Designing a minibinder against a Ruminococcus DUF3854 domain-containing protein

Target sequence: MPNNLPFSIIDIAMLCGVDVPNSRGKNYVLVDCPLCGRKKSMSLKLDEDVFSCHCAGGNGGMLDLYKKLNNCYDKSNGDVIREIKAKLNINDDYAKNQKISKPIPQVKKLSKNEVLPHMQKADKAYRCLLNLLGLSAKHKKDLLERGISNANIEKYMFRSVPVLGYEYFAKNVAEQCDIQGVAGFMQDSRSQSLSFIPKLTGIIIPVQNIFGLIEGLQIRLDKPIRKTRYIWLSSDSLVGGGKATTPAYFVESSKETDTCIITEGAFKAIIPNQYKDLTVLGLAGVGNQGCLDYVLPELKRKGYTKIIEAFDADFRTNPDVLHHRERLEKTCREADFNFTRYVWNLEDGKGFDDFIINRIKRKNASRV

Starting binder sequence: SVKDLIERVKQQIIGAAPQARRPLKHSLRFLQRINKIPGIENYEVVEVDYTVRPDESVDNFLRLRRIQ

In silico complex, binder last:
Amino acid sequence: MPNNLPFSIIDIAMLCGVDVPNSRGKNYVLVDCPLCGRKKSMSLKLDEDVFSCHCAGGNGGMLDLYKKLNNCYDKSNGDVIREIKAKLNINDDYAKNQKISKPIPQVKKLSKNEVLPHMQKADKAYRCLLNLLGLSAKHKKDLLERGISNANIEKYMFRSVPVLGYEYFAKNVAEQCDIQGVAGFMQDSRSQSLSFIPKLTGIIIPVQNIFGLIEGLQIRLDKPIRKTRYIWLSSDSLVGGGKATTPAYFVESSKETDTCIITEGAFKAIIPNQYKDLTVLGLAGVGNQGCLDYVLPELKRKGYTKIIEAFDADFRTNPDVLHHRERLEKTCREADFNFTRYVWNLEDGKGFDDFIINRIKRKNASRV
Amino acid sequence: SVKDLIERVKQQIIGAAPQARRPLKHSLRFLQRINKIPGIENYEVVEVDYTVRPDESVDNFLRLRRIQ
């Protein structure tokens, strides 16, 4: 919705000496509150042009913020508007063309009937984006060394996180696809962009779900941050953006089978499928089981009756994950699946993917 | 750093779709010119990108902050 004023809450904050971080494409920014002094405690909401803090100065609009910081509550709103315009050197023709506010569409909790259409929308947008991106030689070498074939690198559309082109790529995708609420995208009245930032480096892993749809973009970081190697591309705080979901990676056998293996991670799904033609579901994490609400019924529709859990070998001794393993078993048994666990020694590989590769290597070495 | 960005952009150009390469090459030239400014190593990159105008010209932008 357009507003009548030729300036924004950001303009007011900056005019009043507040240090405002980069606001391009964001729904809101956090600033050090000029009223109470607490670090990053005042929210400036770009779509509503309001401020909010827990301090006694509370909440308000653009004129309220200006009046509070300049101690001028005795002035009429008209006088304040004229004063702000003068300080910002605004004329009516210039202001008329400078700012358009849009309501931020939030991704609300979707009903069952809305989930699949949103997945289809995201899939189209992601495939369009991935066709514009490339894979660096360094990242391709890394994937090959992990055991992923050239054919599967192309099939599963691995890409490098882009350094530049965020607006260009998003604009290209938006010309062909609806990007509204798709995690990783943002758009306002004037522009579209992506939520990547220059310091974010790594491999994009498009996560295809049980419907064959790319439901999200996972990123394997080049440099782990506090032992976090994997993150999800999200734009939850950005205008027209969406919150990342944590989908499970699904790869299906080419053969008729009644058995699906459940593990954690996309590579731990791809590699056993590549080398042993297994059907594998790679959860985003051992606790990310919400997707089973639609995955388990779809597995039954596809004719699966057996689930084998193949989490990392060292998870068996980790009490923090025991609850999640027991919950998975209960959920699968209540859905009328035969449920068992695959067990191997840690020296044979931590993850199921390592276990498969190491057994193949030992088998090949013994032929000599 | 601006030097690190240059190498990353070179790698992005190699893998990019054909229609994406021209704007990236313009940005590469821009960053290479910036990298020649004396003292640039004392700055960190806060924001970098480009836009493509309807006439296909490329606008580059870069925001820097002095390392304390």

Nothing here was tested in a lab: all structures and effects on binding are a model's predictions.

1. Would swapping A to R at position 17 and A to E at position 20 improve the starting binder? Result: Yes, a predicted improvement, and both swaps are kept. In the binder's loop, A17 rested on target L132, whereas R17 lies against N131 and hydrogen-bonds to its backbone. In helix 2, E20 only grazes target F169, where A20 packed, and binder Q19 loses its contacts. The new hydrogen bond may outweigh these losses, but neither swap is tested alone.

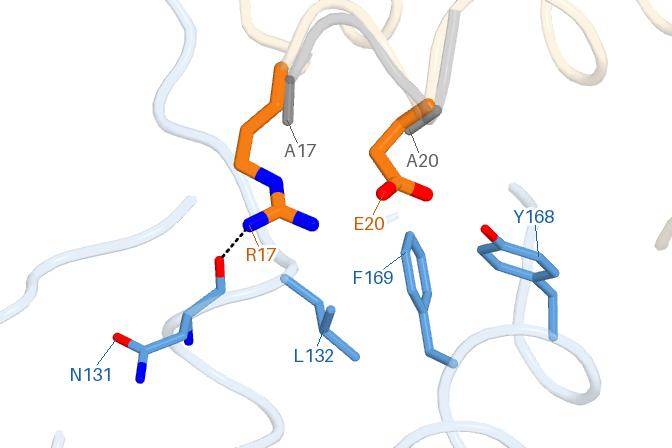
A to R at position 17 and A to E at position 20, with old side chains gray, new ones orange, and target N131, L132, Y168 and F169 blue. In every panel, a dashed line is a polar contact in that particular model; only those that persist from model to model count as bonds in the text.

2. With Q to F at position 12 and R to L at position 63, does the candidate bind more tightly or more loosely than the best design so far? Result: More loosely, the model predicts. Q12, in helix 1, hydrogen-bonded to the backbone of target V163 and L164. Phenylalanine's ring cannot do this and finds no lasting contact. The binder sits differently, with L63, in strand 2, meeting target I308 and Y342. Q12 may help fix the original placement.

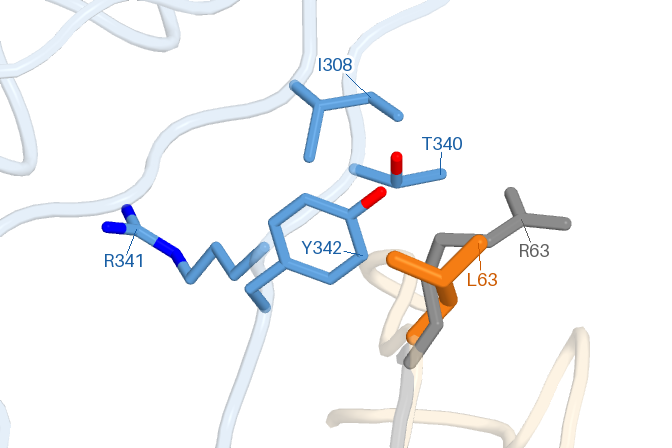
R to L at position 63, overlaid in the new pose near target I308 and Y342.

3. Does pairing E to R at position 20 with R to Q at position 65 help or hurt? Result: It hurts predicted binding badly. The model cannot place this candidate reliably. E20 only brushed target L132, Y168 and F169, and R65 had no stable contact, so the old contacts do not explain the drop.

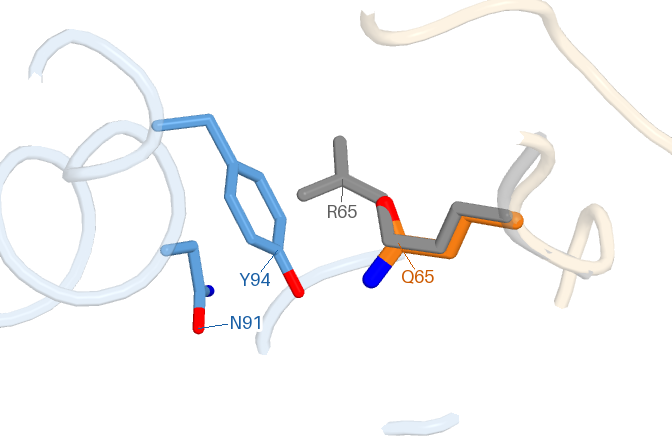
R to Q at position 65, overlaid on the earlier pose near target N91 and Y94.

4. Would R to L at position 17 and E to R at position 47 improve on the best design so far? Result: No, a predicted setback. L17 packs against target L132 but cannot make arginine's hydrogen bond to N131. The binder shifts, R47 in strand 1 forms a salt bridge with target E167, and binder E20 settles against Y168. These gains apparently fail to cover the loss.

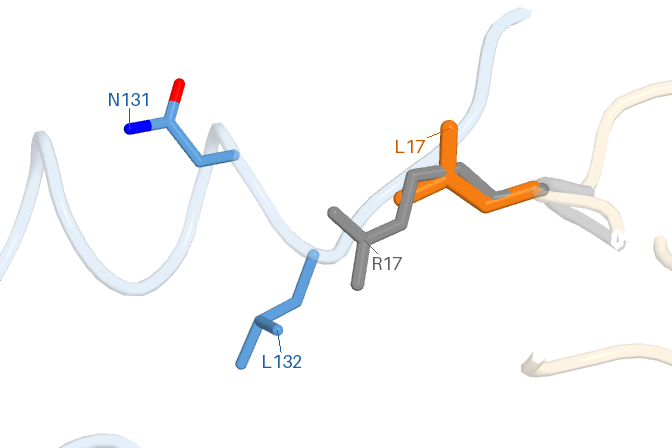
R to L at position 17, beside target N131 and L132.

5. Is binding tighter or looser with R to A at position 8 and V to A at position 48? Result: Tighter, by prediction, and both swaps carry forward. A8, in helix 1, still touches target V163 but gives up a hydrogen bond to the P198 backbone. A48, in strand 1, largely loses valine's packing on target L164 and P198. Smaller side chains may let the binder settle better: it shifts, easing binder D49 away from the like-charged target E167.

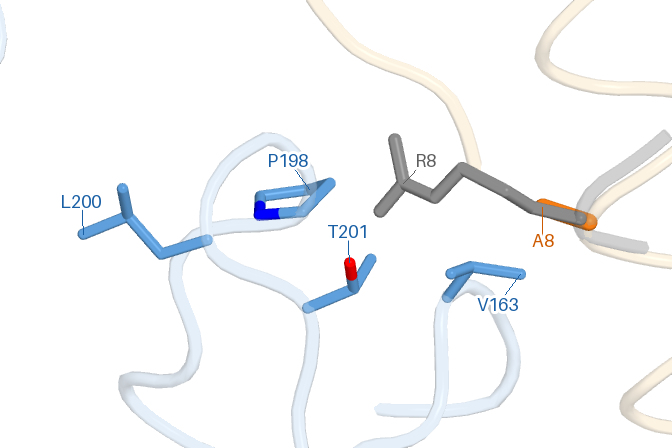
R to A at position 8, near target V163 and P198.

6. Do I to L at position 14 and Y to E at position 50 help or hurt? Result: They hurt severely in the prediction, leaving no trustworthy pose. I14, in helix 1, scarcely reached target A137, while Y50, in strand 1, lay against L164, G165 and Y168. Putting a charge on that largely nonpolar patch is the likelier cause, though the swaps are not separated.

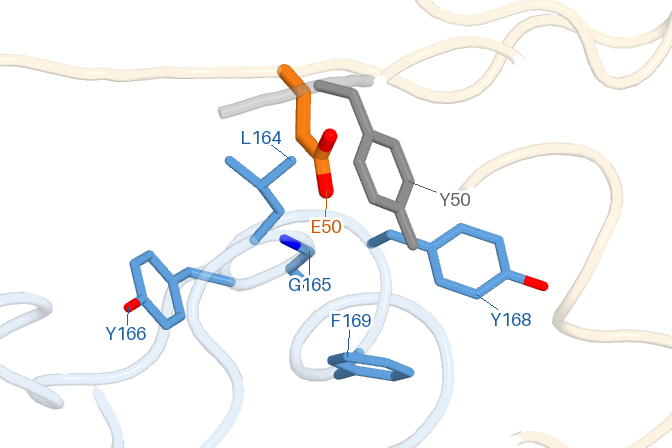
Y to E at position 50, overlaid on the earlier pose by target L164, G165 and Y168.

7. Would Q to E at position 11 and K to R at position 36 make a better binder? Result: Yes, a computed improvement, and this becomes the best design so far. Q11, in helix 1, skimmed target S136; E11 also skims K138. Position 36, in helix 2, has no regular target contact either way. Attraction between E11 and K138 might contribute, but such faint contacts explain little.

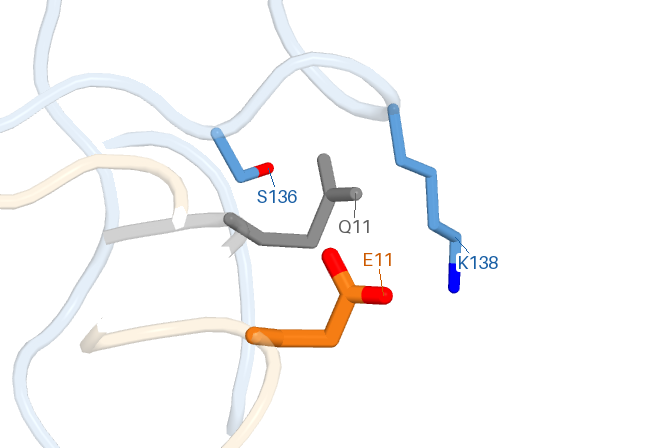
Q to E at position 11, near target S136 and K138.

8. Do A to L at position 48 and V to I at position 52 tighten or loosen binding? Result: They are expected to loosen it. L48 packs against target L164, but I52, also in strand 1, mostly loses valine's contact with Y168. The binder moves, gaining packing along helix 1, while its R17 trades the hydrogen bond to target N131 for one to Y168. Extra bulk may push the strand out of place.

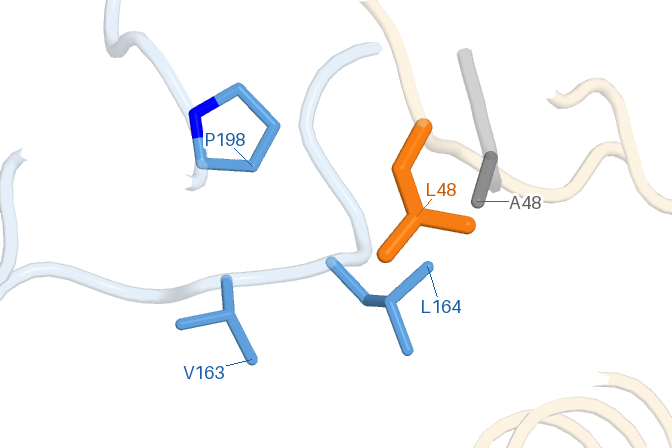
A to L at position 48, by target V163, L164 and P198.

9. Does F to Y at position 61 help or hurt? Result: It helps predicted binding and is kept. Neither ring holds a contact with the target from this strand 2 position. However, binder E20 now packs against target Y168 and hydrogen-bonds to it, so the added hydroxyl probably acts indirectly.

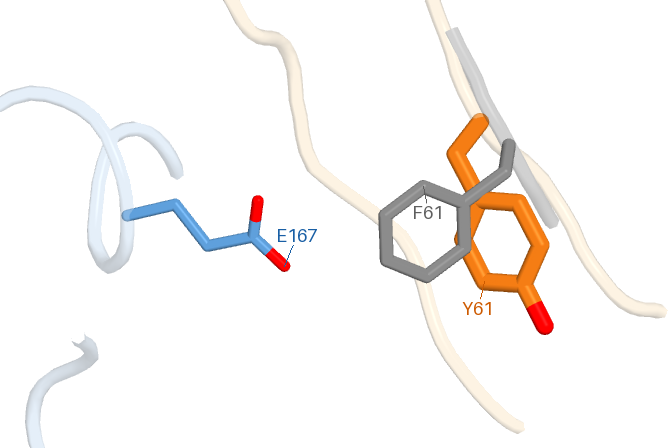
F to Y at position 61, with target E167.

10. Would I to A at position 14 improve on the best design so far? Result: No, it is a lateral change in the model and is not kept. The binder shifts, but neither side chain engages the target steadily. This tolerance adds to the suspicion that position 50 caused candidate 6's decline.

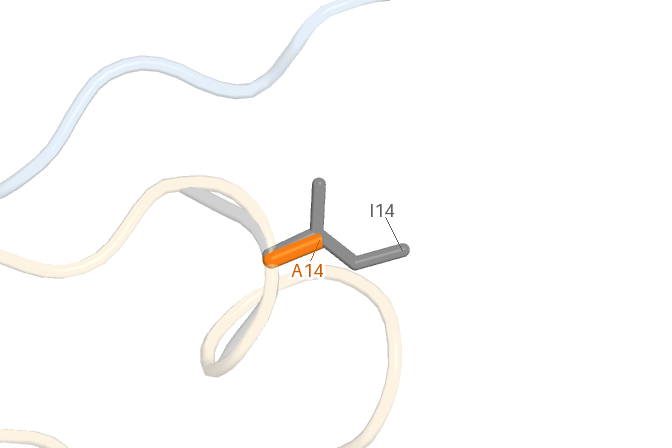
I to A at position 14, overlaid in the new pose, with no target residue near enough to draw.

11. Does the candidate with T to K at position 51 bind more tightly or more loosely? Result: Neither; predicted binding is about the same, so T51 stays. In strand 1, threonine's packing against target E167 gives way to a salt bridge. The binder also shifts, and its E20 lets go of target Y168, perhaps cancelling the gain.

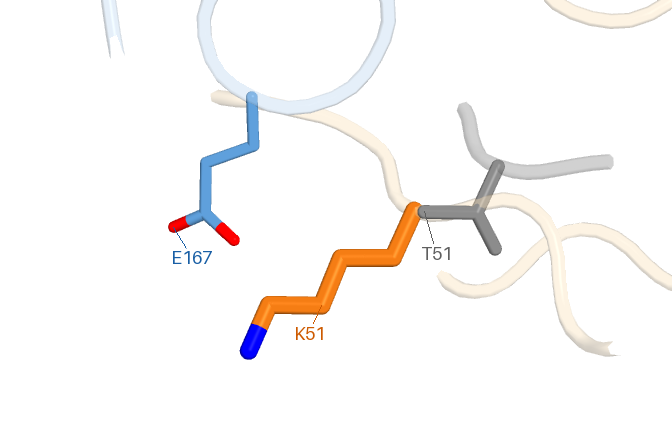
T to K at position 51, beside target E167.

12. Do R to K at position 17 and D to Y at position 49 help or hurt? Result: They greatly hurt predicted binding. D49, in strand 1, hydrogen-bonded to the backbone of target G165, Y166 and E167, despite again lying near E167's negative charge. Bulky Y49 makes only glancing contact. K17 keeps the bond to target N131 but nears the positive R159, and as the binder shifts, its G15 loses a backbone hydrogen bond to target L135. Losing D49 probably matters most.

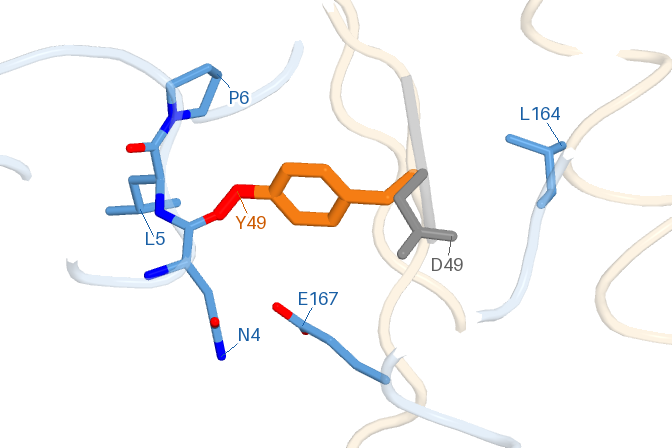
D to Y at position 49, overlaid in the new pose near target L164 and E167.

13. Would A to R at position 48 and D to E at position 49 be an improvement? Result: No, a large predicted setback, with no dependable pose. Glutamate keeps D49's charge but may be too long to fit the target backbone at G165 to E167. Arginine may also crowd target V163 and L164, which A48 just brushed. Either could be responsible.

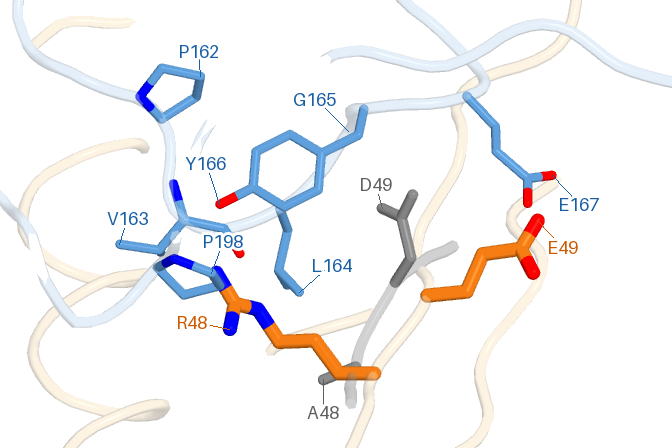
A to R at position 48 and D to E at position 49, overlaid on the earlier pose along target P162 to E167.

14. Is binding tighter or looser with E to F at position 20 and V to L at position 52? Result: Looser, according to the model. F20 packs against target L132, Y168 and F169 but cannot keep glutamate's hydrogen bond to Y168. L52 touches Y168 as valine did, and binder L24 gains contact with target L164. The added nonpolar contact seems not to replace the hydrogen bond, though L52 may share the blame.

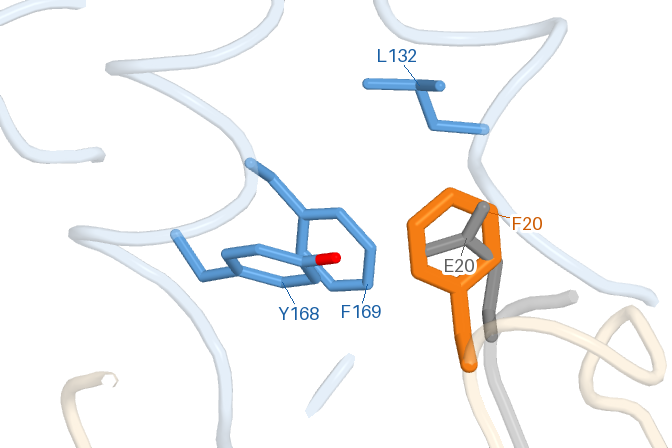
E to F at position 20, by target L132, Y168 and F169.

The best design overall is candidate 9, with a confidently modelled interface and far better predicted binding than the start. It carries A8, E11, R17, E20, R36, A48 and Y61.

Final sequence: SVKDLIEAVKEQIIGARPQERRPLKHSLRFLQRINRIPGIENYEVVEADYTVRPDESVDNYLRLRRIQ

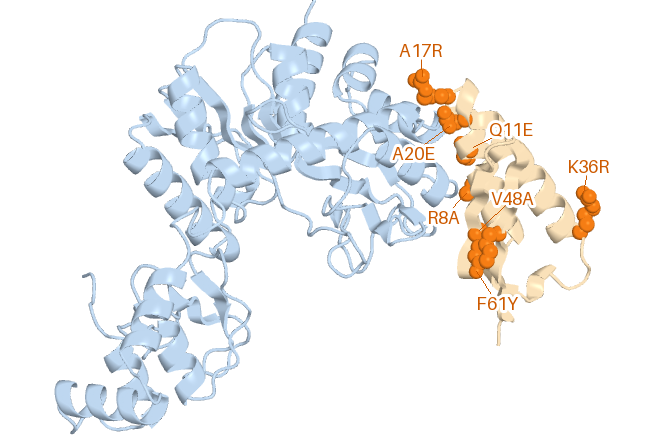
The final complex, with the target pale blue, the binder pale orange and the changed side chains as orange spheres.

Against this target, the predictions favor hydrogen bonds to exposed backbone. On the binder, that means a short carboxylate, D49, for target G165 to E167; an amide, Q12, for V163 and L164; and a long donor, R17, for N131. Binder G15 adds a backbone bond to target L135.

They also favor nonpolar cover for target V163, L164 and Y168, supplied by binder L5, A8, V9, the aromatic Y50 and the compact V52. Binder E20 offers Y168 a hydrogen-bond partner, and Y61 appears to help indirectly.

The predictions argue against replacing Q12 or D49, putting a charge at position 50, or enlarging positions 48 and 52, although all these lessons come from paired swaps. Adding a salt bridge to target E167 brings no predicted net gain in the candidates that form one.